# A nanobody against a bacterial Nudix hydrolase domain

The target is a Nudix hydrolase domain-containing protein from Pseudomonadota, possibly a single domain of it.

Target sequence: MATVGVKAMIINDKSEILLVKHTYMSGWHLPGGGVEPGETPKTAIIREIREETGIAVQGEPHLFAIYTHQIMGASDYPMLYIVKDFMSMAKAKLCSEIAKAQWFHVQDLPADITESTQLRIKEYLEGLPPAERW

Starting nanobody, 118 residues: QVKLEESGGGLVQAGGSLRLSCAASGRTFGIIAMGWFRQTPGKERELVAAITWSDGTTHYADSVKGRFTISRDNAKSTVYLQMNSLKPEDTAVYYCAATQPSQDSFYWGPGTQVTVSS

The site consists mostly of strands, bearing target K7, G34, H69, I71 and D76, and of loops bearing target Y24, M25, M72 and W134. The nanobody engages it chiefly through CDR3. Numbering is sequential along each chain and follows no antibody scheme. Every structure and outcome here is computed, with no laboratory measurement behind it.

## 1. A50E and S105V

In CDR2, A50 rests against target M72. In CDR3, S105 touches target M25 and hydrogen-bonds to S26. All told, this variant is predicted to bind far more weakly than the starting design, which remains the running best.

No reliable pose emerges. A carboxylate beside methionine may be costly, as may the loss of serine's hydroxyl, but the two effects cannot be separated.

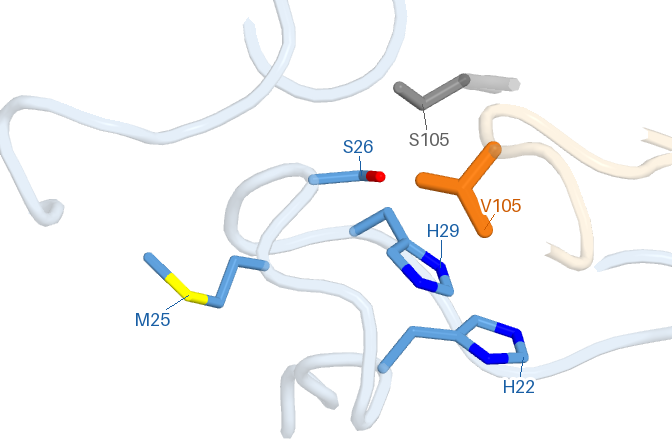
S105V near target M25 and S26, with the old side chain gray, the new one orange and target residues blue. These views use one predicted model apiece and draw its polar contacts as dashes; the description keeps to bonds found in a majority of the models.

## 2. D104T

CDR3's D104 forms a salt bridge with target K7 and hydrogen bonds with T114, S116, T117 and W134. The takeaway for D104T is that predicted binding deteriorates sharply, and the mutation is dropped.

The complex cannot be modelled with confidence. In this version of the loop, neutral threonine probably cannot replace the anchoring that the carboxylate provides.

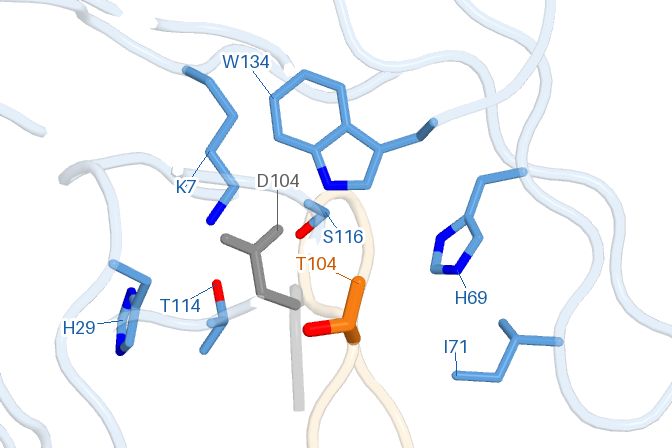
D104T among target K7, T114, S116 and W134.

## 3. T52Q, T99Y and S105N

CDR2's T52 lies against target G73 and A74. In CDR3, T99 meets target I71 and M72, and S105 meets target M25 and S26. For this variant, the modelled interface binds far worse, so the starting design stays.

The nanobody's placement is uncertain. Three larger side chains may crowd the interface, though none can be blamed individually.

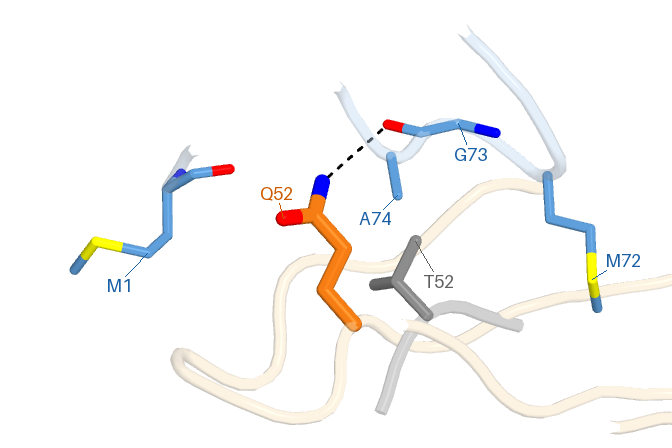
T52Q beside target M72, G73 and A74.

## 4. H59S and S102G

CDR2's H59 has no lasting contact with the target. CDR3's S102 sits against target G5 and K7, with backbone hydrogen bonds to K7 and D76 and a further bond to D76. This variant is predicted to be a far better binder than the running best, and both mutations are carried forward.

G102 keeps the backbone bonds. Binder P101 gains a backbone-to-backbone bond with target G34, and binder Q103 bonds through its backbone to target H69, while binder Q1 leaves target E97. Glycine plausibly lets the loop settle closer to the strands, although this design alone cannot exclude a role for H59S.

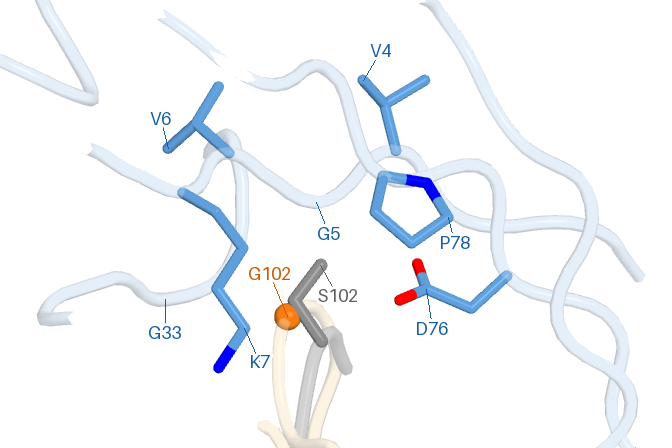
S102G against target G5, K7 and D76.

## 5. T99Y, D104T and Y107W

Within CDR3, T99 touches target I71 and M72, D104 pairs with target K7, and Y107 lies on target Y24 and M25. All told, the variant is expected to bind more strongly, and it becomes the running best.

Y99 contacts target H69 and I71 and hydrogen-bonds to D76. T104 gives up the salt bridge but fits against target K7, H69, P78 and W134, hydrogen-bonding to the last. W107 adds target H22. Since D104T alone is harmful in design 2, the larger aromatics or the earlier glycine may be what now accommodates it.

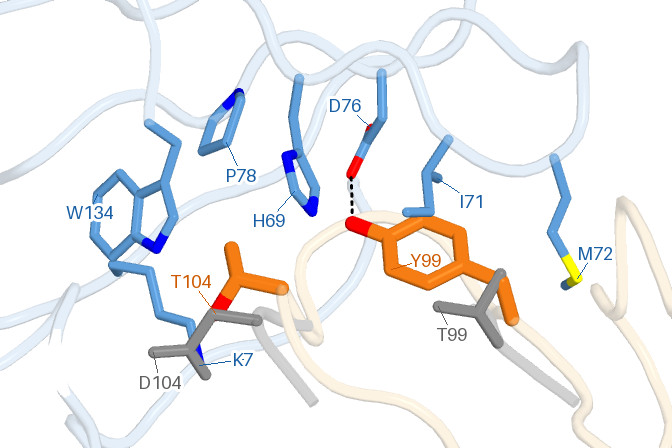
D104T and T99Y with target K7, H69, D76 and W134.

## 6. G102S

G102 in CDR3 holds target K7 and D76 through backbone hydrogen bonds alone. The takeaway for restoring serine is that computed binding deteriorates greatly, so glycine stays.

S102 keeps those bonds, adds one to the backbone of target G5, and presses on G5, G33 and P78. The extra contacts do not explain the loss; the space may simply be too tight for a side chain. This single reversal supports glycine as a source of the gain in design 4.

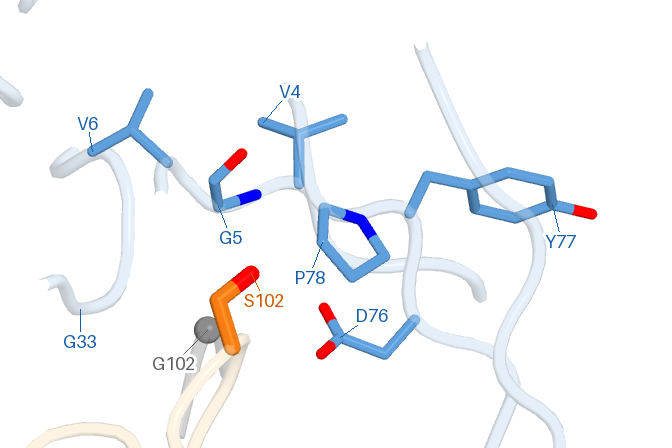
G102S near target G5, G33, D76 and P78.

## 7. G35A and G102I

CDR1's G35 grazes target M72, while CDR3's G102 bonds to target K7 and D76. For this variant, the interface is predicted to bind far worse, and neither mutation is kept.

No dependable pose is found. If serine already crowds position 102, branched isoleucine should fit even less well, though G35A may contribute.

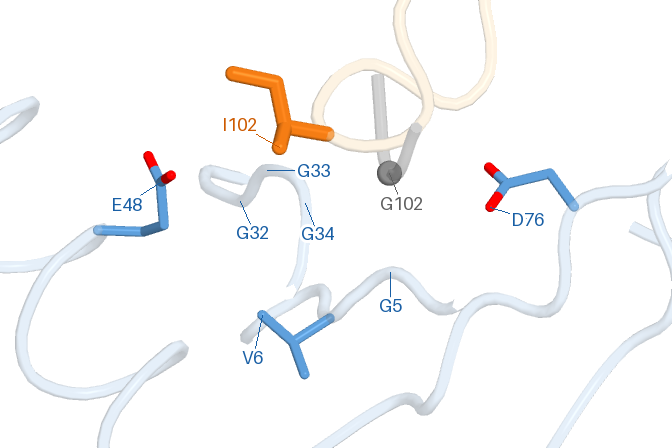
G102I laid onto the earlier design's pose, near target G5, G33, G34 and D76.

## 8. F106L

CDR3's F106 leans on target I71 and M72. The F106L variant is modelled as a better binder than the running best and replaces it.

Leucine keeps both partners. Binder framework residue F37 takes over from L47 against target M72, and binder T104 gains a backbone hydrogen bond to target H69. A smaller aliphatic group may let the surrounding residues fit this hydrophobic patch more closely.

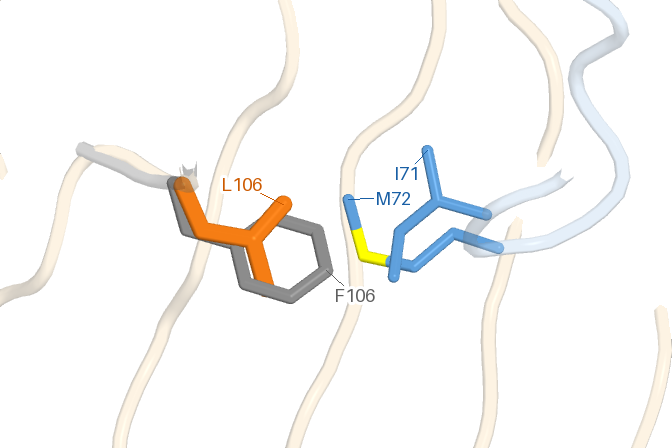
F106L against target I71 and M72.

## 9. T52N

T52 in CDR2 now rests on target G73. All told, T52N is predicted to bind about as strongly as the running best, which retains threonine.

Asparagine only brushes target G73, suggesting that close packing here contributes little.

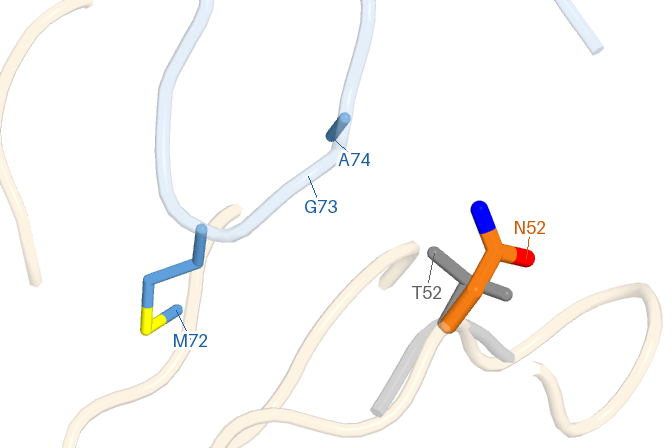
T52N beside target M72, G73 and A74.

## 10. A50K, Q103F and S105G

CDR2's A50 touches target M72. CDR3's Q103 and S105 both touch target M25, and Q103 bonds through its backbone to target K7. The takeaway is that predicted binding deteriorates steeply, and all three mutations are discarded.

K50 hydrogen-bonds to the backbone of target M72 and F103 reaches target G33, but G105 makes only glancing contacts. The bonds from binder Y99 to target D76 and from binder G102 to target K7 disappear. Disturbing these central bonds may outweigh the additions.

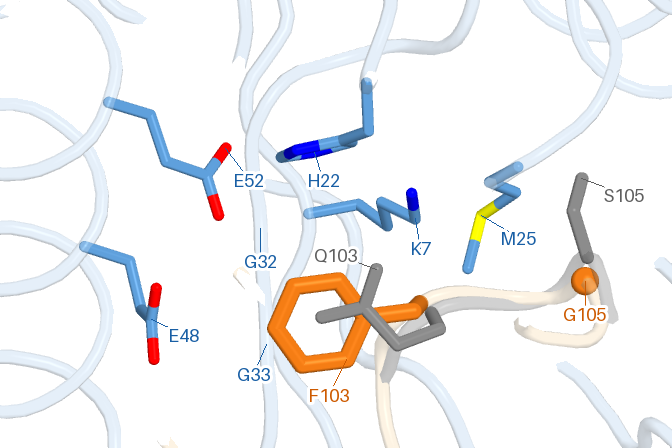
Q103F and S105G near target K7, M25 and G33.

## 11. Y99D and S105R

In CDR3, Y99 spans target H69, I71 and D76, and S105 touches target M25. For this variant, the computed interface binds far worse, leaving the running best unchanged.

D99 retains only target I71, while R105 keeps target M25, reaches T114 and hydrogen-bonds to S26. Replacing the ring with a negative charge near target D76 is a likely cost, though arginine's share is unknown.

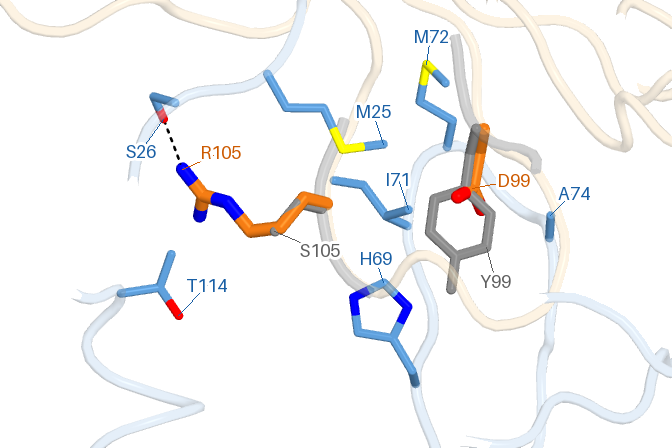
Y99D and S105R with target M25, S26, H69 and I71.

## 12. M34F

CDR1's M34 scarcely reaches target M72. The M34F variant is predicted to be about as good a binder as the running best, and is not adopted.

Phenylalanine's contact is equally marginal, which probably explains the indifference.

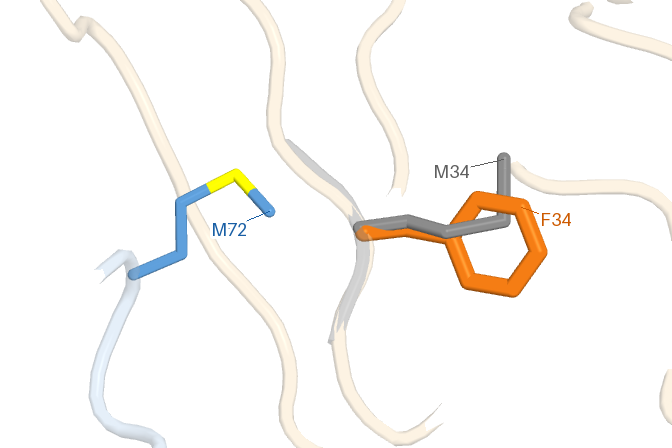
M34F near target M72.

## 13. I32E and A97T

CDR1's I32 lies against target T3 and A74, and CDR3's A97 skims target M72. All told, the variant is expected to bind more weakly, and it is set aside.

E32 keeps target A74 but loses T3, while T97 makes fuller contact with target M72. Either charge at a formerly hydrophobic contact or added bulk at position 97 could be responsible.

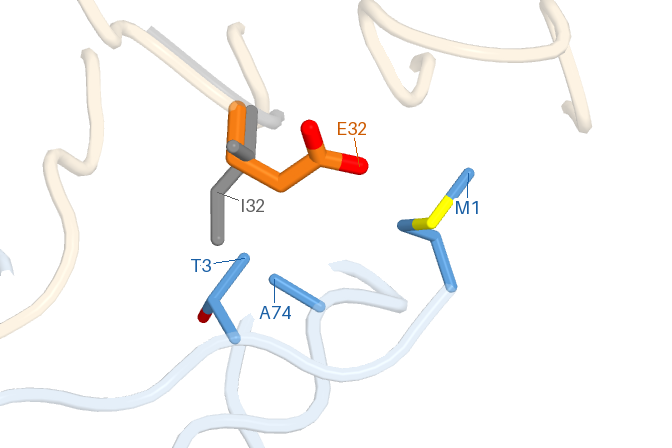
I32E beside target M1, T3 and A74.

## 14. G35K, D55T and Y99G

CDR1's G35 is just within reach of target M72, CDR2's D55 has no stable partner, and CDR3's Y99 engages target H69, I71 and D76. The takeaway is that modelled binding deteriorates severely, and the running best stands.

No trustworthy pose results. Removing the tyrosine ring and introducing lysine near a hydrophobic patch are both plausible causes.

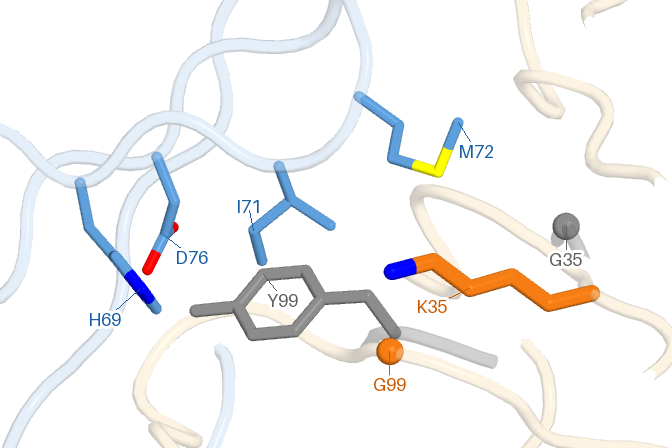
Y99G and G35K with target H69, I71, M72 and D76.

## 15. A97F

A97, at the base of CDR3, lightly touches target M72. For A97F, the interface is predicted to bind far worse, so alanine stays.

F97 packs against target M72, but binder I32, A33 and T52 lose their respective contacts with target T3, M72 and G73. The ring may act as a wedge, displacing CDR1 and CDR2.

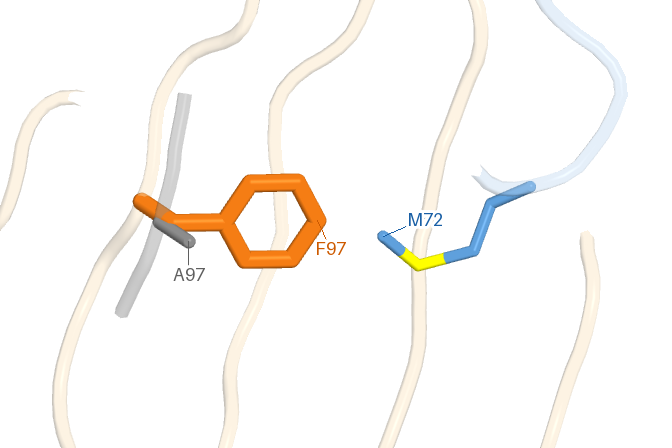
A97F beside target M72.

## The resulting nanobody and what the target wants

The overall best is design 8, carrying H59S, T99Y, S102G, D104T, F106L and Y107W. Its interface is modelled with confidence, and it is predicted to bind far better than the start.

Final sequence: QVKLEESGGGLVQAGGSLRLSCAASGRTFGIIAMGWFRQTPGKERELVAAITWSDGTTSYADSVKGRFTISRDNAKSTVYLQMNSLKPEDTAVYYCAAYQPGQTSLWWGPGTQVTVSS

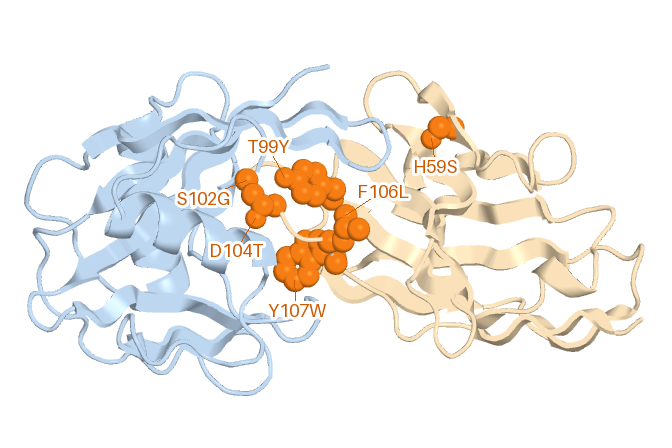
The final complex, with the target pale blue, the binder pale orange and the side chains that differ from the start as orange spheres.

The predictions favor a CDR3 whose backbone, from P101 to T104, hydrogen-bonds to target G34, K7, D76 and H69. Glycine at binder position 102 is the clearest preference, and leucine is favored over phenylalanine at 106, against target I71 and M72. Binder Y99, T104 and W107 are favored as a set: tyrosine reaches target D76, threonine meets target W134, and tryptophan covers target H22, Y24 and M25. Threonine at 104 is disfavored when introduced alone into the starting loop.

Around target M72, the predictions favor keeping binder positions 35, 50 and 97 small, although only 97 is tested alone. Combined mutations also suggest retaining hydrophobic I32 and small, polar S105, while binder positions 34 and 52 tolerate phenylalanine and asparagine, respectively. The changes to avoid are a side chain at 102, bulk at 97 and, less certainly, loss of the ring at 99 or new charges beside hydrophobic contacts.